# An antibody Fv against a Sebaldella monooxygenase

The target was an antibiotic biosynthesis monooxygenase from Sebaldella, possibly a single domain of the protein. The site comprised a helical stretch, the lysine-rich loop after it and the adjoining strand.

Target sequence: MVVVTAKMFFNQGKLKEAENILKELIEKTNQEDGCIEYKSYLSNSSSDEIVIIEKWESQAHLDAHMKTKHFTELLPKIGEMCSKKTEISVYSPLI

Starting Fv: VH: QVQLQESGPGLVAPSQSLSITCTVSGFILKNSTVNWVRQPPGKGLEWLGMIESDGDTYYNSALKSRLSISKDNSKSQVFLKMNSLHTDDTARYYCARDSILDMLYWGQGTTLTVSS VL: DIVLTQSPASLSASVGETVTITCRASGNVNGLVAWYQQKQGKSPQLLVYYSMILADGVPSRFSGSGSGTQYSLKINSLQPEDFGSYYCQHDGSKSSTFGGGTKLEIK

Modelled complex:
């Protein structure tokens, strides 16, 4: 199992505009083979920051995810609303 | 279309200062991070620094004492200044916009020659 | 600061061969590696981002791979237009770095 955190930083007021795009990305990603969890969370310290927490059965499933049409088409659109690049961290299960 | 265009003096004498302007279009500068990168003739790429959407700046630690990056969001322009030029500063200078997931979109670059 | 060690520094190969360029990071970069092609006299062009995603319009003979500290760019069935220099790149939150480059010459 591979776990990913993706922190996204939106320009002021842009997160609300991005919500429909984020919803489509999340809905389509949760239909992918090997997607255990793909959910977005709002930061309690900034109304312009979110994290997506992802759980994948394997690295191969995560690799396939990044080649999907919904990933490659929707991520650039979200990126136009961000103030800086996404912060990615990758984890393995500890326990 | 995302476009970045560098313009500068072309030729500058040693010990003088450099100012290069990056003019951008096809994206909103105030919402973006712009990097400066240089390439000496026949050598590799060297990151110089960046300016974030909020105006925060970060620099290559080896060059920080000589560099200043600023911008004018209303003119869609980013500025690179470098003081105390040496002949080793001869290079092609690029500006490049960050995108999501560690991508850069590059300008064409402008050549600076430092020579007496 | 992350240092990228790119190898080889230069490489000669024939049309039709498969070549691999490597990029080693001094610390874990979590797949945040991009690859650029630079033809002589031109600006760098993005080939691969997030270690493995092909940029739009890049031929499928290019592929990126790697994780942690070890990353590779592979070119299958080398073509004459693939001549040029290749750079890996990593962005930190407050800095960026490039590999030293690989000059690919076609025999």
């Amino acid at each position: 199992m591979v776990v990913v955190t993706a922190k996204m930083f939106f320009n002021q007021g842009k997160l609300k505009e991005a919500e429909n795009i984020l919803k489509e990305l999340i809905e389509k990603t949760n239909q992918e083979d090997g997607c255990i969890e793909y959910k977005s969370y709002l930061s309690n310290s900034s109304s312009d920051e979110i994290v997506i927490i992802e759980k994948w059965e394997s690295q191969a499933h995560l690799d396939a995810h990044m080649k999907t049409k919904h990933f490659t088409e929707l991520l650039p659109k979200i990126g136009e609303m961000c103030s800086k690049k996404t912060e990615i961290s990758v984890y393995s299960p500890l326990i | 279309q995302v476009q970045l265009q560098e313009s500068g003096p072309g030729l500058v004498a040693p010990s003088q200062s450099l100012s290069i302007t990056c003019t951008v279009s096809g994206f909103i500068l105030k919402n973006s991070t712009v990097n400066w990168v240089r390439q000496p003739p026949g050598k590799g790429l060297e990151w110089l620094g960046m300016i974030e959407s909020d105006g925060d700046t970060y620099y290559n630690s080896a060059l920080k004492s000589r560099l200043s990056i600023s911008k004018d969001n209303s003119k869609s322009q980013v500025f690179l200044k470098m003081n105390s030029l040496h002949t080793d500063d001869t290079a092609r200078y690029y500006c490049a916009r960050d995108s999501i997931l560690d991508m850069l979109y590059w300008g064409q670059g402008t050549t600076l020659t430092v020579s007496s | 600061d992350i240092v990228l060690t790119q190898s080889p520094a230069s490489l000669s190969a024939s049309v039709g061969e498969t070549v691999t360029i490597t990029c080693r990071a001094s610390g874990n970069v979590n797949g945040l590696v991009a690859w650029y092609q630079q033809k002589q006299g031109k600006s760098p062009q993005l080939l691969v981002y997030y270690s493995m995603i092909l940029a739009d319009g890049v031929p499928s003979r290019f592929s990126g791979s790697g994780s942690g500290t070890q990353y590779s760019l592979k070119i299958n069935s080398l073509q004459p237009e693939d001549f040029g220099s290749y750079y890996c790149q990593h962005d930190g939150s407050k800095s960026s770095t490039f590999g030293g480059g690989t000059k690919l010459e076609i025999k």

Heavy- and light-chain residues carry the prefixes H: and L:, target residues have none, and numbering is sequential along each chain. All structures and outcomes were predicted by a model, not measured, and real binding may differ. Each variant was built on and compared with the parent, the best design up to that point.

## The lysine loop and the rim of the site

L:D91Y, in CDR-L3, underperformed the starting design in silico. The aspartate had formed a salt bridge with K85, whereas the tyrosine variant could not be placed reliably on the target. Losing the charge partner of K85 was a plausible cause, as was the added bulk.

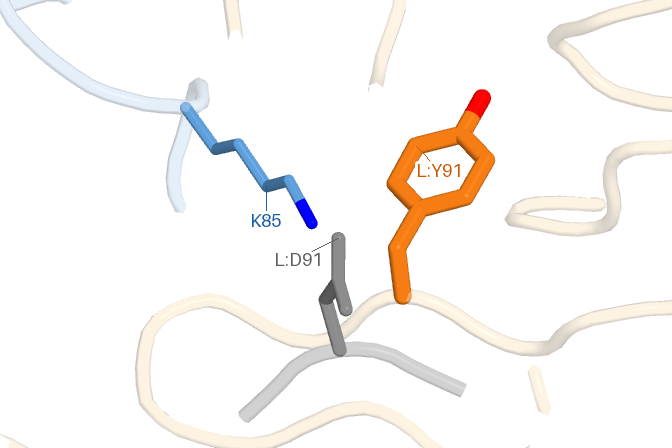
L:D91Y beside K85, with the old side chain gray, the new one orange and target residues blue. These views use one predicted model apiece and draw its polar contacts as dashes; the text goes by what most predictions agree on, which may be fewer bonds.

H:F27K, in CDR-H1, also underperformed. The phenylalanine had made no consistent target contact, yet with lysine the binding mode became uncertain. Contacts did not explain this, though an aromatic residue here often supports the loop's own fold.

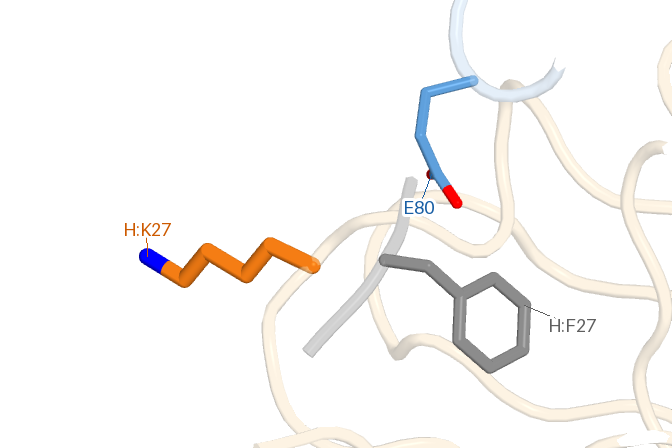
H:F27K near E80, with the variant overlaid on the earlier design's pose.

With H:E52I, in CDR-H2, the design underperformed the parent. The glutamate had only grazed K84, and the isoleucine variant had no dependable pose. Even a loosely placed acid may have helped beside this positively charged loop.

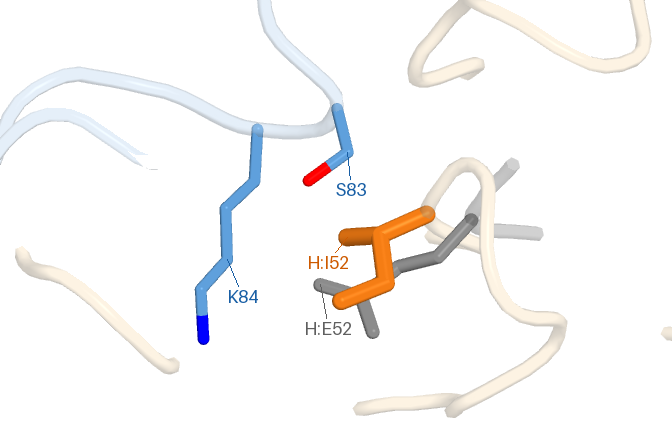
H:E52I with target residues S83 and K84.

H:E52W underperformed as well, again leaving the placement unresolved. Both a branched and an aromatic hydrophobic residue had now fared worse than glutamate, suggesting that its charge or polarity mattered near K84.

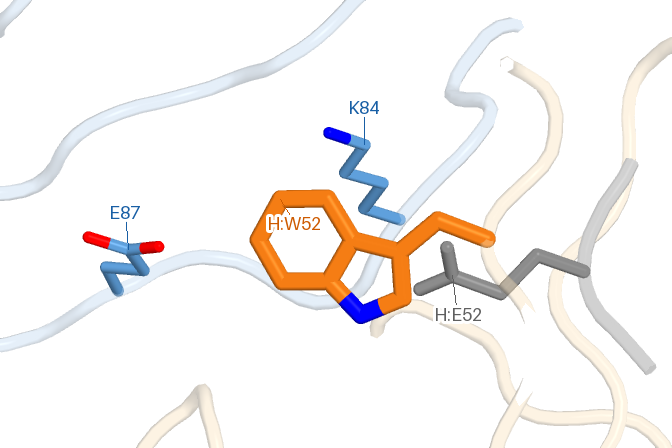
H:E52W with target residues K84 and E87.

Pairing H:N31K in CDR-H1 with L:M52V in CDR-L2 gave a variant that underperformed in silico. The asparagine had rested against N11, and the methionine against D63 and M66. The new complex was too uncertain to read contacts from, and neither replacement could be singled out.

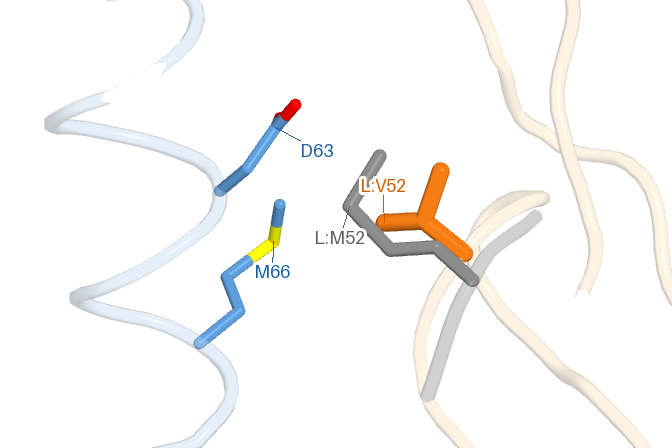
L:M52V near D63 and M66, with the variant overlaid on the earlier design's pose.

## The strand and the helical face

L:N30D in CDR-L1, together with L:I53V in CDR-L2, outperformed the parent in silico, and both were carried forward. The asparagine had skimmed I88, S89 and V90, while the aspartate settled against V90. Valine kept the isoleucine's hydrophobic contacts with M66 and F71 using a smaller side chain. A closer fit at either spot could have accounted for the gain.

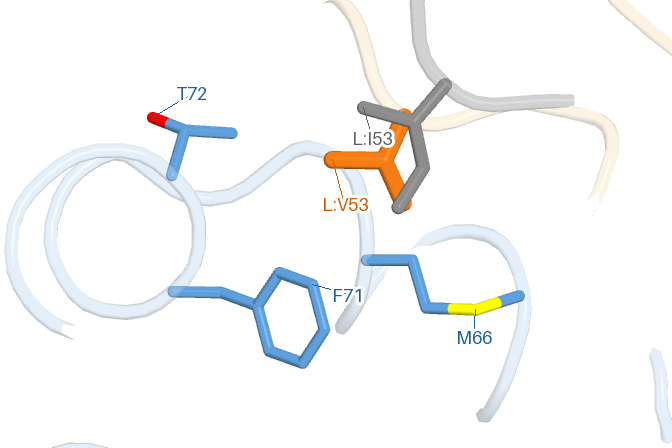
L:I53V with target residues M66, F71 and T72.

The CDR-H3 pair H:S99N and H:I100R performed on a par with the parent and was not kept. Position 99 traded a faint contact with K85 for equally faint ones with G79 and E80. H:I100 had lain against L75 and G79, with a backbone-to-backbone hydrogen bond to T86. Arginine covered the same residues, also reached C82 and hydrogen-bonded to T86, while H:L101 gained contact with L75. The cost of partly burying a charge may have offset the wider contact.

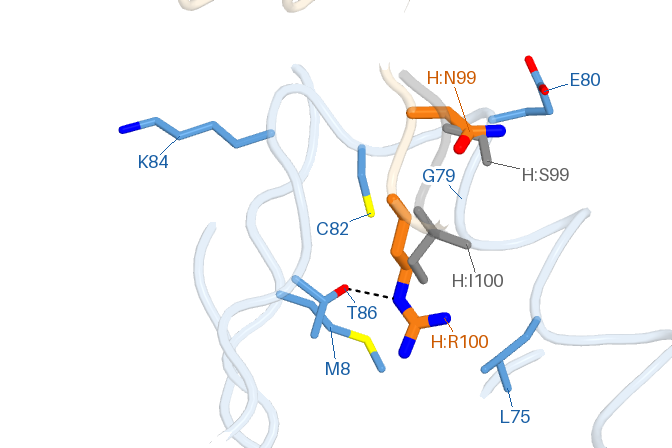
H:I100R and H:S99N among target residues including L75, G79, E80, C82 and T86.

## The helix end and CDR-H3

H:S32K, in CDR-H1, outperformed the parent by a wide margin in silico and became the new parent. Serine had scarcely reached S83, but lysine hydrogen-bonded to the backbone of E80 and C82. Carbonyl oxygens at the C-terminal end of a helix lack their usual partners and carry partial negative charge. A long side chain ending in an ammonium group suits such a spot, which probably explained the gain.

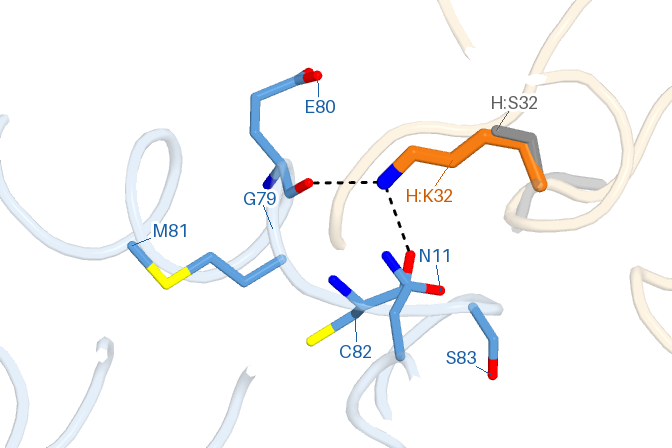
H:S32K with N11 and the target stretch from G79 to S83.

The variant carrying H:R97Y and H:Y105K, both in CDR-H3, underperformed. Arginine had formed a salt bridge with E80, which H:Y105 had brushed, and neither new residue held a stable target contact. H:L101 gained contact with L75, but H:I100 lost its packing against T86 and L:Y50 its contact with F71. The missing salt bridge was the likeliest cause, and the lysine at 105 did not restore it.

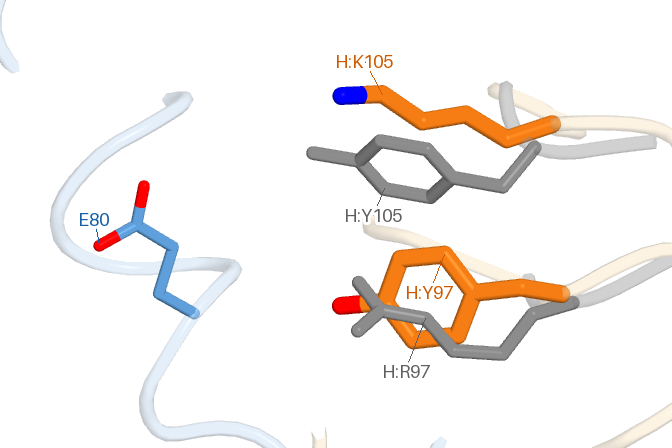
H:R97Y and H:Y105K around target residue E80.

H:I100L matched the parent in silico and was set aside. Leucine leaned on L75 and G79 where isoleucine had leaned on G79 and T86, and the backbone hydrogen bond to T86 survived. The position appeared to accept differently shaped side chains with enough nonpolar length.

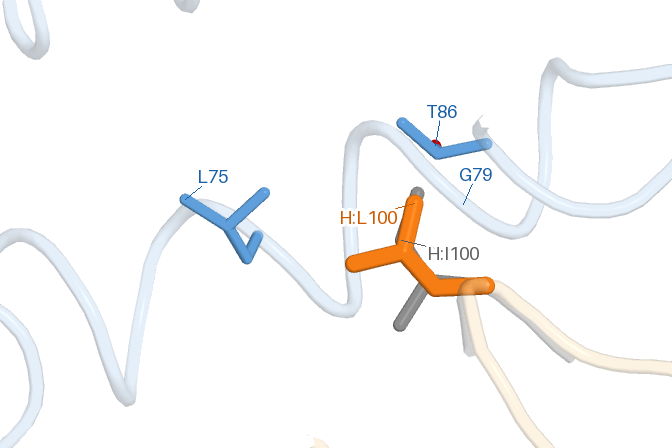
H:I100L with target residues L75, G79 and T86.

H:S99L likewise left performance about level, so serine stayed. In place of slight contacts with E80 and K85, leucine lay against P76, G79 and E80. H:Y105 gained a hydrogen bond to E80, while H:I100 lost its packing against T86. These changes may have cancelled out, or this largely polar patch may have offered leucine little reward.

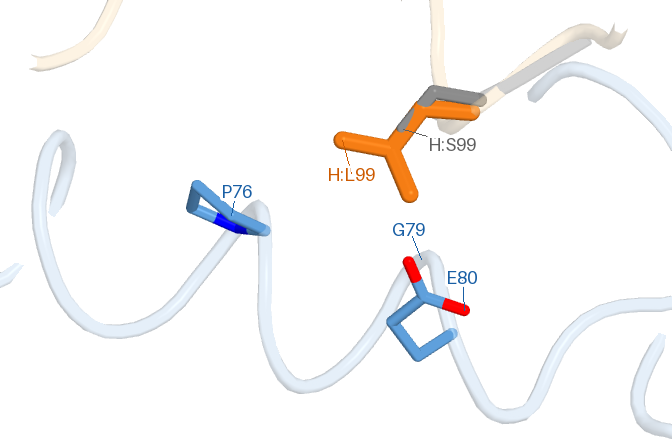
H:S99L with target residues P76, G79 and E80.

## The light-chain patch and the loop backbone

Combining L:Y50I and L:M52E in CDR-L2 produced a design that underperformed in silico. Tyrosine had spanned M66, F71 and I88, and isoleucine reached only M66 and F71. Glutamate kept the methionine's contacts with D63 and M66 but set a negative charge close to D63. H:I100 also lost its packing against T86. Reduced hydrophobic cover and charge repulsion were both plausible causes, and the variant did not separate them.

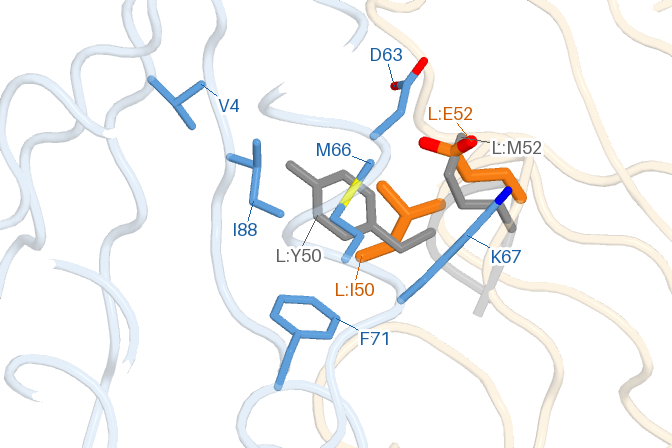
L:M52E and L:Y50I among target residues including D63, M66, F71 and I88.

The reversion L:D30N performed about as well as the parent, which kept its aspartate. Both side chains sat against V90, so the charge seemed unimportant. This pointed toward L:I53V as the source of the earlier paired gain, although H:S32K had since changed the background.

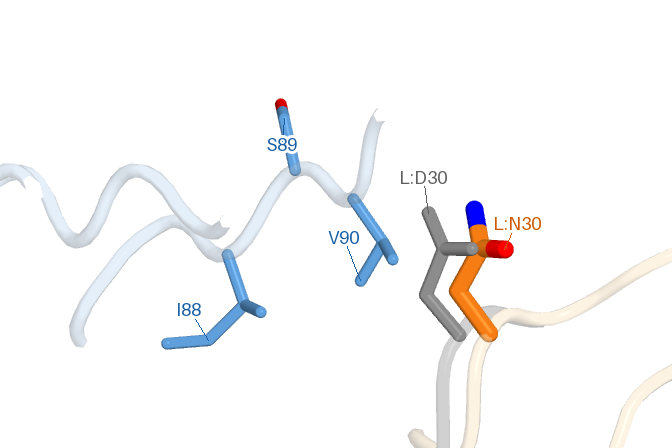
L:D30N with target residues I88, S89 and V90.

H:T33Y in CDR-H1, made with L:D30F, heavily underperformed the parent. Threonine had hydrogen-bonded to the backbone of S83, whereas tyrosine lay across S83, K84 and K85 without that bond. Phenylalanine simply kept the contact with V90. H:L101 gained P76 but lost T86, H:D98 no longer packed against K85, and the backbone bond from H:I100 to T86 disappeared. The pattern suggested that the tyrosine ring had pushed CDR-H3 off the loop, though it was not tested alone.

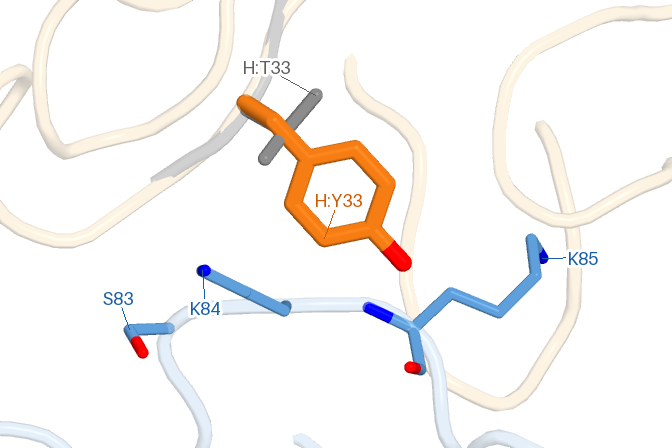
H:T33Y with target residues S83, K84 and K85.

## The hydrophobic surface around I88 and M66

H:L101A, in CDR-H3, outperformed the parent in silico and was carried forward. Leucine had pressed against T86 and I88, while alanine only just reached K85, and H:I100 also lost its packing against T86. The contacts did not explain the gain, though a smaller side chain may have relieved crowding.

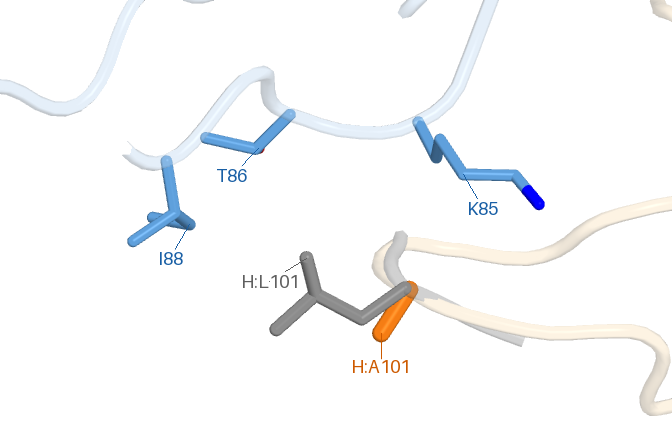
H:L101A with target residues K85, T86 and I88.

L:M52V with L:G92S, the latter in CDR-L3, performed comparably to the parent and was not adopted. Valine preserved the contacts with D63 and M66. Serine brushed K85 where glycine had made no lasting contact, and L:S93 came to rest against E87. The apparent tolerance of valine made H:N31K the likelier problem in the earlier pairing, although the parents differed.

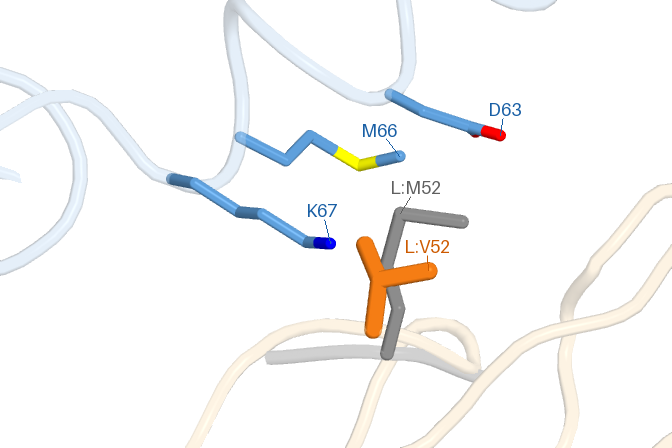
L:M52V with target residues D63, M66 and K67.

## What the target asks of a binder

The best design carried H:S32K, H:L101A, L:N30D and L:I53V, and it far outperformed the start in silico, with a confidently predicted interface.

Final Fv: VH: QVQLQESGPGLVAPSQSLSITCTVSGFILKNKTVNWVRQPPGKGLEWLGMIESDGDTYYNSALKSRLSISKDNSKSQVFLKMNSLHTDDTARYYCARDSIADMLYWGQGTTLTVSS VL: DIVLTQSPASLSASVGETVTITCRASGNVDGLVAWYQQKQGKSPQLLVYYSMVLADGVPSRFSGSGSGTQYSLKINSLQPEDFGSYYCQHDGSKSSTFGGGTKLEIK

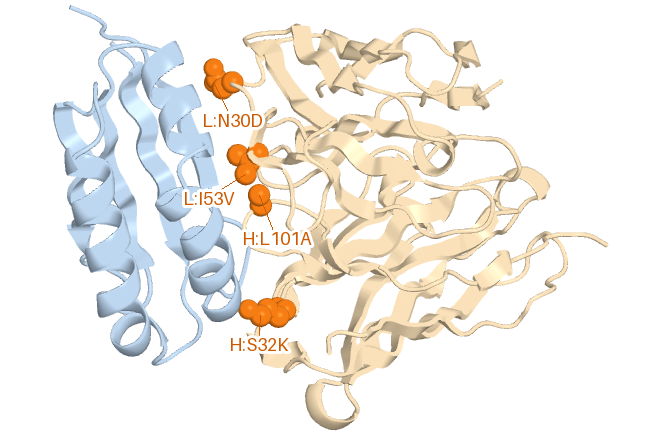
The final complex, with the target pale blue, the binder pale orange and side chains that differ from the start as orange spheres.

The predictions favored charge pairing along the helix end and lysine loop: H:R97 with E80, H:E52 with K84, and H:D91's light-chain counterpart position aside, both H:D98 and L:D91 with K85. They also favored hydrogen bonds to the target's backbone. Lysine at H:32 gave the clearest gain and finally engaged G79, E80 and C82, while the small, polar H:T33 bonded to S83 and the backbone of H:I100 to T86.

The nonpolar surface was best matched by aromatic L:Y50 over M66, F71 and I88, compact L:V53 beside it and L:L32 against I88. H:100 accepted isoleucine or leucine over L75 and G79, and H:101 did better with alanine than leucine. H:99 showed little preference, and L:30 took either aspartate or asparagine.

The predictions disfavored hydrophobic residues in place of the acids facing K84 and K85, and lysine in place of H:F27. On the weaker evidence of paired replacements, they also argued against losing H:R97, adding a bulky ring at H:33, putting lysine at H:31, shrinking L:Y50 or placing an acid beside D63.